Refining an antibody Fv against a YbaB/EbfC family protein

The target was a YbaB/EbfC family nucleoid-associated protein from Micrococcales. All structures and effects described here came from a prediction model and may not reflect real binding.

Target sequence: MADIFQSPEEAQAQIDQFREMAQKRGAAAERAVARMEEFSVEAWSTRREVRVALDSKGLVADLEFAEWAPTESPMTLSRAVQKAHDDALRKWKEGMDTIADEEYADAEELRVATKAAVQEAMPVDLDDEESE

Starting design: VH: QVQLQQSDAELVKPGASVKISCKASGYPLFLMPIHWVKQKPEQGLEWIGYIALGNGNTKYNEKFKGKATLTADKSSSTAYMQLNSLTSEDSAVYFCKMPGYFYWGQGTTLTVSS VL: DIVMTQSQKFMSTSLGNRVSVTCKASQNVKDRLAWFQQKPGQSPKTLIYSATVRNSGVPDRFTGSGSGTDFTLTINNVQSEDLAEYFCQQDYKFPFTFGGGTKLEIK

The two are predicted to dock like this:
Amino acid sequence: MADIFQSPEEAQAQIDQFREMAQKRGAAAERAVARMEEFSVEAWSTRREVRVALDSKGLVADLEFAEWAPTESPMTLSRAVQKAHDDALRKWKEGMDTIADEEYADAEELRVATKAAVQEAMPVDLDDEESE
Amino acid sequence: QVQLQQSDAELVKPGASVKISCKASGYPLFLMPIHWVKQKPEQGLEWIGYIALGNGNTKYNEKFKGKATLTADKSSSTAYMQLNSLTSEDSAVYFCKMPGYFYWGQGTTLTVSS
Amino acid sequence: DIVMTQSQKFMSTSLGNRVSVTCKASQNVKDRLAWFQQKPGQSPKTLIYSATVRNSGVPDRFTGSGSGTDFTLTINNVQSEDLAEYFCQQDYKFPFTFGGGTKLEIK
């Protein structure tokens, strides 16, 4: 009981510190989400037959086929798309994790939650070293 | 600060359906995934699945496919879980939570009784 | 599915004692393991994540250890407010799974 009865000056200082920390965490969250929502990536297949571009949510935003793409072989073309898409997803995850590490350096709970959200959005087979 | 507020307790008849809500507020979070967990007395906790409010993606525990349907309203930052064909085995407390380990809703008690 | 086993459903101890709650995974889950505390009528509260990292605001008398398949939550200097049920959870592979829980009684 005695430990909770502070001077008015000490109580005000604690309130001011709490407000400042809350403002810093809010600013970090706003910056992180803004950077993540503007983030985009692209990747080419091994022989640059196909380019896959992803938007900030990790969804395909564009597909581009080179003039030399093997349009006569649907299987070969399909594998090129899958390869480019897988590589784009890996770049997307790496970029999102980097943004979280930078903006949430002092906000561990937000950093952990954000990286978990990104990891959960990845296909399971791309998380595995064996799938490379 | 992030907060998750769930809808009130429900008492329903066997065979009916129910829709439980979970509203997120506070700091923005990327994709804003909402996970759902079932807790029965003496049987522990089971993960049902999640829905990401940002892109609508879902993932389900296979045990709950057909039982649970996850939907979202991004404009209100609210996730919904509909439970179909209710039986007494569905009587439980249902929690929503954010990814990681830090943000849980208060729970919604569902009682299925004749 | 990865099965998480807490072999002791009940534990009884006295104030000030040290207790250890164990959790075993049926497969290697690396460090993707969390410990939760749940008091009657309340939501779970995270104590430990990543097997060993104490959540903000959790007293340092709570310690997580282990990796792979064998994990331990240790509570030193047990206090009356530690009367609760303790669960482990893995988030290594879908579906995420929980241990069956261990109820700690203070006597």

The prefixes H: and L: mark the antibody's heavy and light chains, and residues without a prefix belong to the target. Numbering runs sequentially along each chain instead of following an antibody scheme.

The starting design sat on a largely helical surface. In CDR-H1, H:Tyr27 and H:Pro28 lay along the helix running from Ala22 to Val33, while H:Phe30 packed against Met36, Trp92, Met96 and Val118. CDR-H3 rested on the stretch from Glu109 to Ala117. H:His35 hydrogen-bonded to Glu120, H:Tyr50 to that residue's backbone, and L:Tyr49 to Glu108. Each step was compared with the parent sequence, meaning the best design up to that point.

Step 1. The mutations were valine in place of H:Leu53, serine in place of H:Gly54 and isoleucine in place of L:Val29. The glycine, in CDR-H2, had grazed Lys57, and the other two had no steady contact. The predicted verdict was strongly destabilizing for binding, and the parent sequence stayed. The model could not place this variant with confidence. Glycine allows backbone angles that serine disfavors, so the loop may have been strained, though the original contacts offered little explanation.

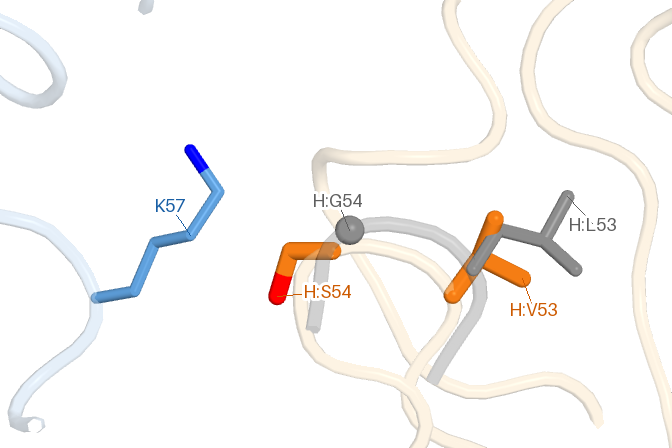
Valine at H:53 and serine at H:54, overlaid on the parent's pose near Lys57, with old side chains gray, new ones orange and target residues blue. Only one of the repeated predictions is pictured each time, with dashes for its possible hydrogen bonds; the text counts only contacts that most of the models share.

Step 2. This step put arginine in place of H:Asn57, lysine in place of L:Arg32 and tyrosine in place of L:Phe96. The asparagine had no steady contact, L:Arg32 had brushed Gln119, and L:Phe96 had packed against Glu120. The model expected binding to rise, and the variant became the parent sequence. H:Arg57 hydrogen-bonded to the backbone of Ala121, L:Tyr96 added a hydrogen bond to Glu120, and L:Lys32 had no lasting contact. The new donors plausibly suited the oxygen atoms exposed at this helix end, although neither was tested alone.

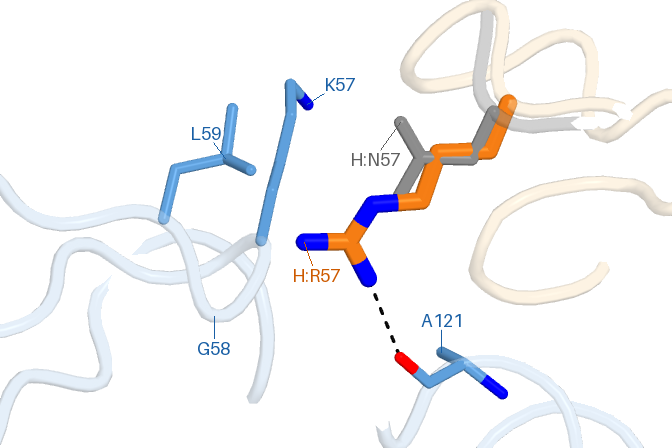
Arginine in place of H:Asn57, with Lys57, Gly58, Leu59 and Ala121 of the target.

Step 3. The only mutation was phenylalanine in place of H:Leu31, a CDR-H1 residue that had packed against Lys57. It was expected to weaken the complex greatly and was not kept. The ring reached Trp92, Val118 and Ala121 as well as Lys57, but H:Tyr27 lost Arg25, and H:Pro28 lost Glu30 and Val33. In this setting, fitting the larger side chain may have disturbed the rest of the loop.

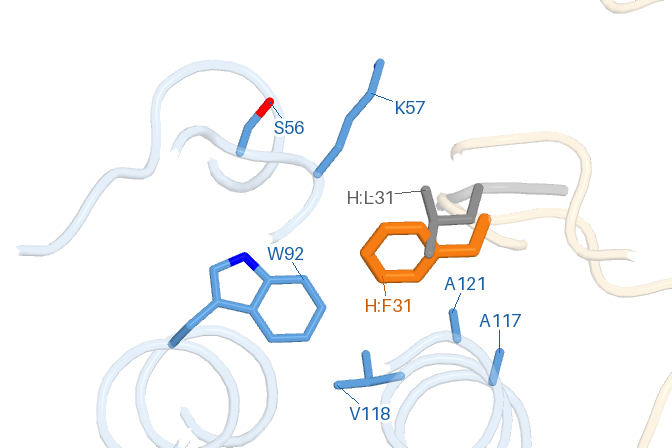
Phenylalanine in place of H:Leu31, with Lys57, Trp92, Val118 and Ala121.

Step 4. Phenylalanine in place of H:Leu31 returned, together with isoleucine in place of both H:Pro33 and H:Ala52. The leucine had touched Lys57, the proline Ala117, and the alanine nothing consistently. The predicted effect on binding was favorable, and all three mutations entered the parent sequence. H:Phe31 packed against Lys57, Trp92, Ala117, Val118 and Ala121, H:Ile33 retained Ala117, and H:Ile52 reached Ala121, although H:Tyr27 lost its hydrogen bond to Ala22. Since the phenylalanine had fared badly alone, one or both isoleucines probably helped the loops settle on this nonpolar patch.

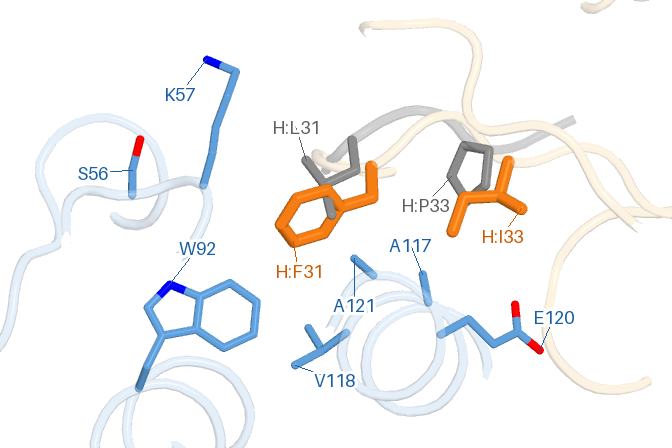
Phenylalanine at H:31 and isoleucine at H:33, with Trp92, Ala117, Val118, Glu120 and Ala121.

Step 5. The mutation was alanine in place of H:Pro99, which had packed against Ala116 and Ala117 from CDR-H3. The computed verdict was roughly neutral for binding, so the proline remained. Alanine kept the contact with Ala117 but not Ala116, and small gains and losses appeared elsewhere. Another compact side chain seemed adequate against this flat helix face.

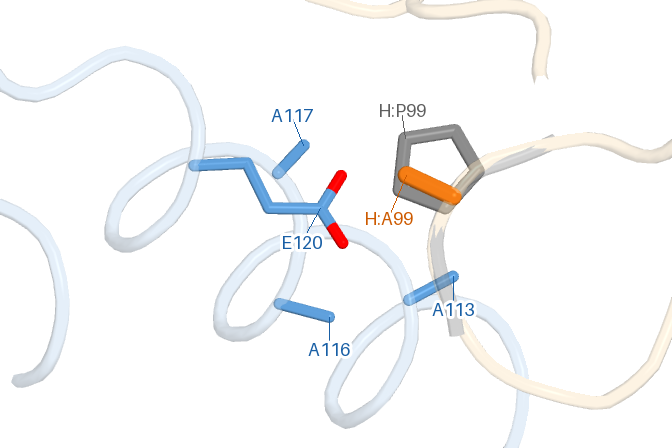
Alanine in place of H:Pro99, with Ala113, Ala116, Ala117 and Glu120.

Step 6. This variant had tyrosine in place of H:Leu29, valine in place of H:Phe30 and asparagine in place of H:Tyr50. The leucine had touched Ala113 and Thr114, the phenylalanine Val33, Met36, Glu37 and Ser56, and the tyrosine Glu120. The model expected binding to fall, and the parent sequence stood. H:Tyr29 only grazed Val33, H:Val30 kept just Val33 and Met36, and H:Asn50 lost the backbone hydrogen bond to Glu120. Reduced packing at any of these positions could have contributed.

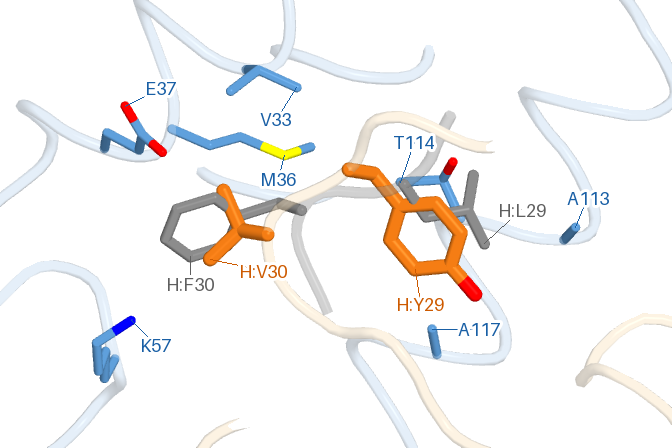
Tyrosine at H:29 and valine at H:30, with Val33, Met36, Glu37, Ala113 and Thr114.

Step 7. The mutations were tyrosine in place of H:Pro99, leucine in place of L:Tyr49 and asparagine in place of L:Tyr96. The proline had rested on Ala116 and Ala117. L:Tyr49 had packed against Val112 and hydrogen-bonded to Glu108, and L:Tyr96 had hydrogen-bonded to Glu120. The set was expected to weaken the complex sharply and was dropped. The pose shifted, both light-chain positions lost contact, H:Tyr99 kept only Ala116, and H:His35 let go of Glu120. Losing the glutamate anchors while adding bulk against the helix probably unseated the antibody.

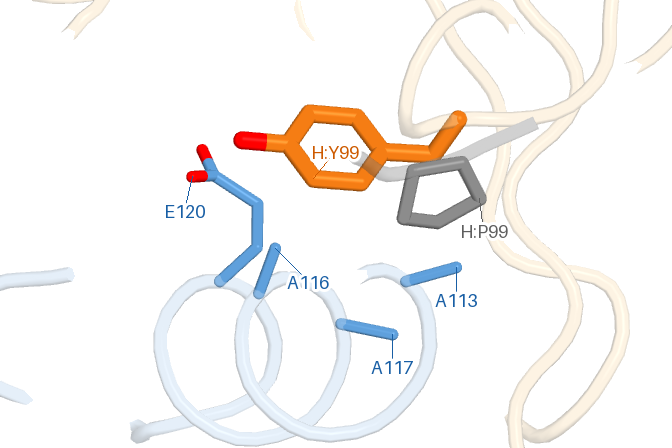
Tyrosine in place of H:Pro99, with Ala113, Ala116, Ala117 and Glu120.

Step 8. This step tried phenylalanine in place of H:Tyr101, a CDR-H3 residue that had packed against Val112. Its computed effect on binding was favorable, and it joined the parent sequence. The new ring only skimmed Val112. H:Tyr27 gained packing on Arg25, Gly26 and Ala29, while other contacts disappeared, including a hydrogen bond from H:Tyr103 to Glu109. These changes did not clearly explain why removing the hydroxyl helped.

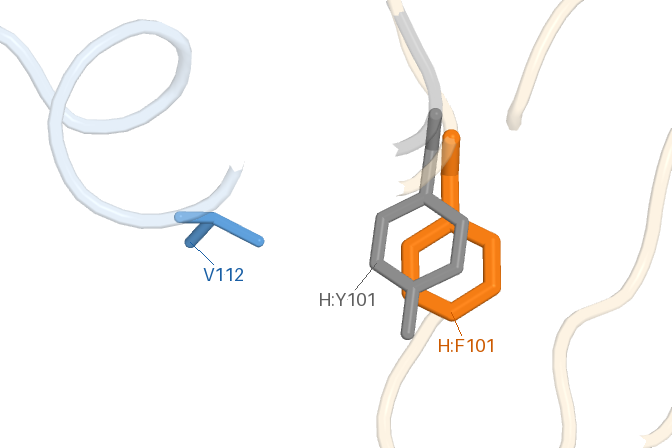
Phenylalanine in place of H:Tyr101, beside Val112.

Step 9. The variant carried methionine in place of H:Ile52, asparagine in place of H:Arg57 and tyrosine in place of H:Pro99. The isoleucine had touched Ala121, and the proline Ala116, Ala117 and Glu120. The arginine had by now hydrogen-bonded to the backbones of Glu120, Ala121 and Met122. The predicted verdict was severely destabilizing, leaving the parent sequence unchanged. Methionine still reached Ala121, but asparagine made no steady contact, H:Tyr99 lost Ala117, and H:Tyr50 lost its bond to Glu120. Asparagine was probably too short to cap the helix end, and the tyrosine may again have been too bulky.

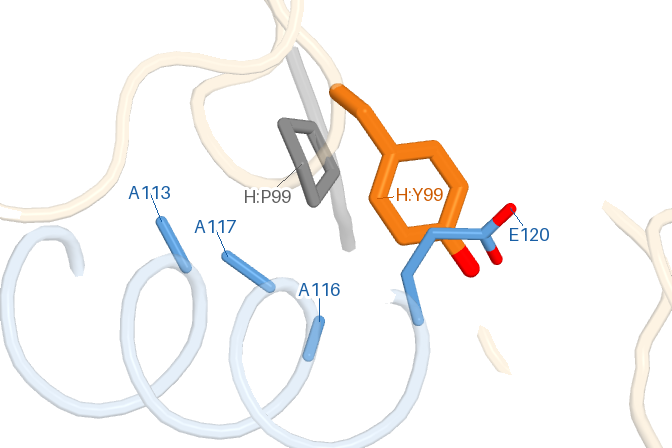
Tyrosine in place of H:Pro99 in this variant, with Ala113, Ala116, Ala117 and Glu120.

Step 10. The mutations were glycine in place of H:Phe102, glutamine in place of H:Tyr103 and methionine in place of L:Tyr96. H:Phe102 had covered Glu109 and Val112, H:Tyr103 had covered Glu109, Leu110 and Ala113, and L:Tyr96 had bonded to Glu120. The model expected binding to fall steeply, and nothing was carried forward. No reliable pose emerged. Removing the CDR-H3 rings along with a hydrogen-bond donor probably left too little to hold this helix.

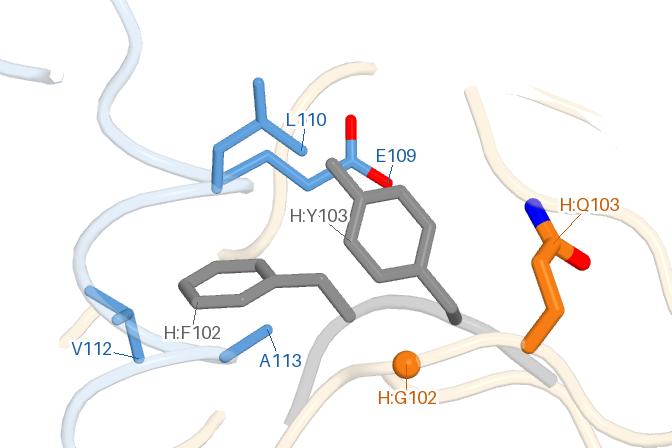
Glycine at H:102 and glutamine at H:103, with Glu109, Leu110, Val112 and Ala113.

Step 11. This step put phenylalanine in place of H:Leu29, methionine in place of H:Phe31 and tyrosine in place of H:His35. The leucine had lightly touched Val33, Tyr104, Leu110 and Thr114. H:Phe31 had packed against Trp92, Ala117, Val118 and Ala121, and the histidine had bonded to Glu120. These mutations were expected to weaken the complex considerably and were set aside. The pose was too uncertain to read new contacts. Crowding by the added rings or loss of the original packing could have been responsible.

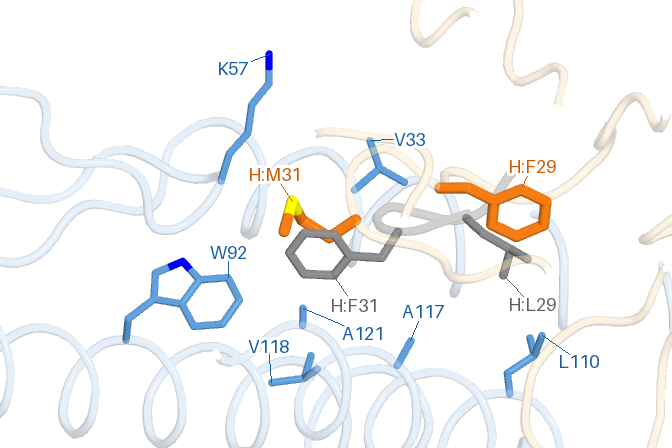
Phenylalanine at H:29 and methionine at H:31, with Val33, Trp92, Leu110, Val118 and Ala121.

Step 12. The variant had leucine in place of both H:Phe30 and H:Ile33, and aspartate in place of H:Tyr103. H:Phe30 had spanned Val33, Met36, Glu37, Ser56, Lys57 and Met96. H:Ile33 had touched Ala117 and Glu120, and H:Tyr103 had lain on Glu109, Leu110 and Ala113. The predicted effect was highly unfavorable, so the parent sequence was retained. H:Leu33 added Ala116, but H:Leu30 kept only Met36 and Glu37, H:Asp103 lost contact, and H:His35 lost its hydrogen bond. Leucine probably underfilled the site at H:30, and aspartate may have been repelled by Glu109.

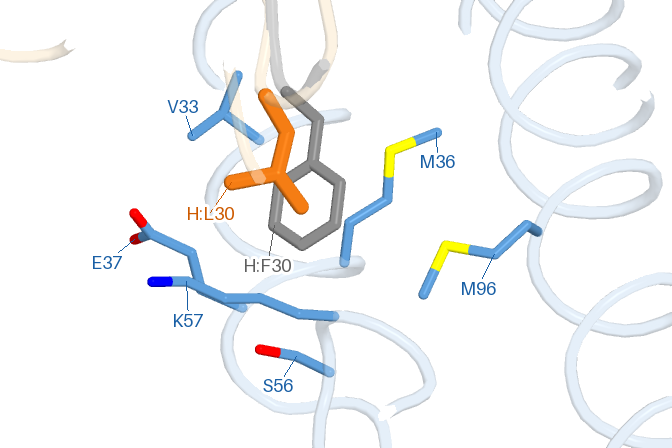
Leucine in place of H:Phe30, with Val33, Met36, Glu37, Ser56, Lys57 and Met96.

Step 13. The mutations were threonine in place of H:Tyr27, aspartate in place of H:Pro28 and glycine in place of H:Phe102. The tyrosine had touched Arg25, Gly26, Ala29 and Leu110, the proline Ala29 and Glu30, and the phenylalanine Glu109 and Val112. The computed verdict was strongly destabilizing, and the variant was discarded. The model settled on no dependable pose. Likely reasons were the loss of aromatic packing in both loops and a negative charge placed near Glu30.

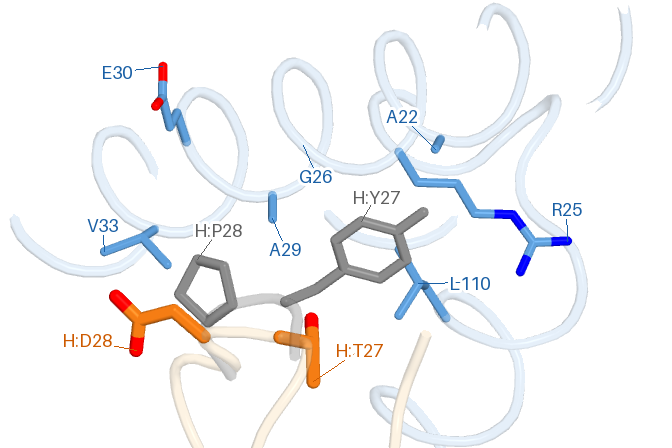
Threonine at H:27 and aspartate at H:28, with Arg25, Gly26, Ala29, Glu30 and Leu110.

Step 14. This step combined leucine in place of H:Phe30, threonine in place of H:Arg57 and tryptophan in place of L:Phe94. H:Phe30 had filled the site around Met36, H:Arg57 had bonded to the backbone from Glu120 to Met122, and L:Phe94 had grazed Glu120. The model expected binding to drop markedly, and the parent sequence stayed. Leucine again reached only Met36 and Glu37, and neither threonine nor tryptophan held a contact. The shorter heavy-chain side chains seemed unable to replace the ring's coverage or the arginine's reach.

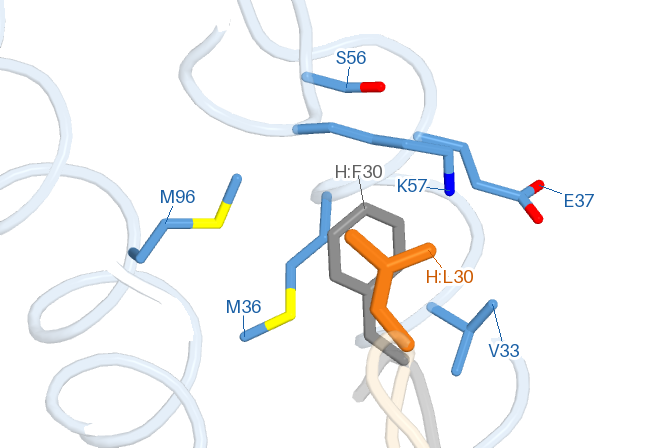
Leucine in place of H:Phe30 in this variant, with Val33, Met36, Glu37 and Met96.

Step 15. The mutations were arginine in place of H:His35, leucine in place of H:Tyr103 and arginine in place of L:Asn55. The histidine had bonded to Glu120, the tyrosine had packed against Glu109, Leu110 and Ala113, and the asparagine had brushed Glu108 and Glu109. The set was expected to weaken the complex greatly and was not adopted. H:Arg35 formed a salt bridge with Glu120, as did L:Arg55 with Glu109, but H:Leu103 lost contact and H:Tyr50 lost its backbone hydrogen bond. Charge pairs carry a cost in displaced water, and these apparently did not make up for the losses.

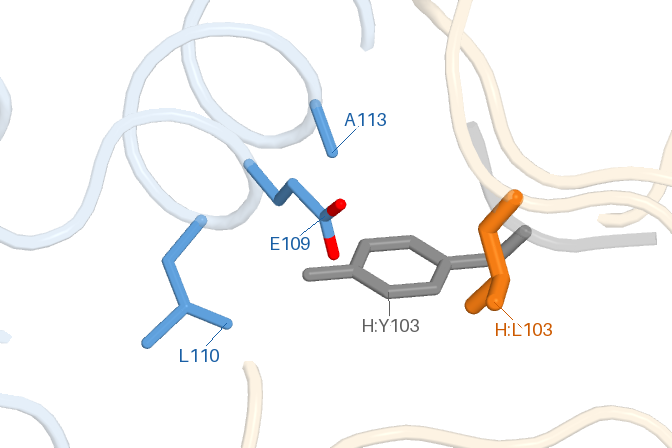
Leucine in place of H:Tyr103, with Glu109, Leu110 and Ala113.

The best design overall came from step 8. It carried H:Phe31, H:Ile33, H:Ile52, H:Arg57, H:Phe101, L:Lys32 and L:Tyr96. It was predicted to bind far better than the starting design, with a confidently modelled interface.

Final design: VH: QVQLQQSDAELVKPGASVKISCKASGYPLFFMIIHWVKQKPEQGLEWIGYIILGNGRTKYNEKFKGKATLTADKSSSTAYMQLNSLTSEDSAVYFCKMPGFFYWGQGTTLTVSS VL: DIVMTQSQKFMSTSLGNRVSVTCKASQNVKDKLAWFQQKPGQSPKTLIYSATVRNSGVPDRFTGSGSGTDFTLTINNVQSEDLAEYFCQQDYKFPYTFGGGTKLEIK

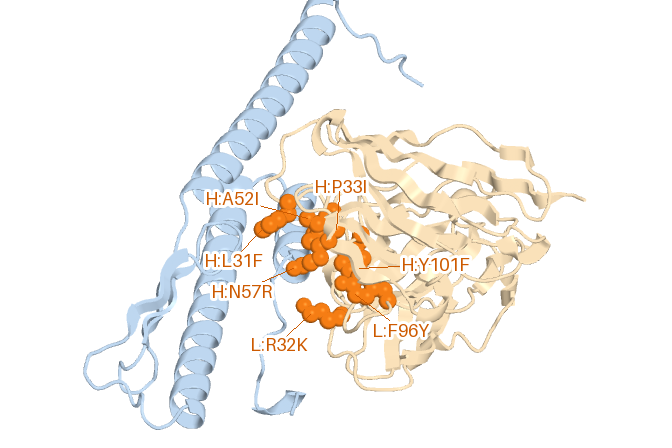
The whole final complex, with the target pale blue, the antibody pale orange and side chains that differ from the start as orange spheres.

For this target, the predictions favored broad aromatic packing. That meant H:Tyr27, beside H:Pro28, on the helix around Ala29, H:Phe30 near Met36 and Met96, and H:Phe102 and H:Tyr103 along Glu109 to Ala113. H:Phe31 suited the patch around Trp92 and Val118, but was favored only in the company of the isoleucines at H:33 and H:52. A compact proline or alanine fitted H:99, and phenylalanine was preferred to tyrosine at H:101.

The predictions also favored hydrogen-bond donors at the polar sites: H:His35, H:Tyr50 and L:Tyr96 around Glu120, the long H:Arg57 at the backbone from Glu120 to Met122, and L:Tyr49 at Glu108. They argued against shrinking the contacting rings, shortening H:57, adding bulk at H:99, placing acids near the target's glutamates, or trading packing for salt bridges. Those cautions came from mutations made in groups, so the cost of each one alone remained uncertain.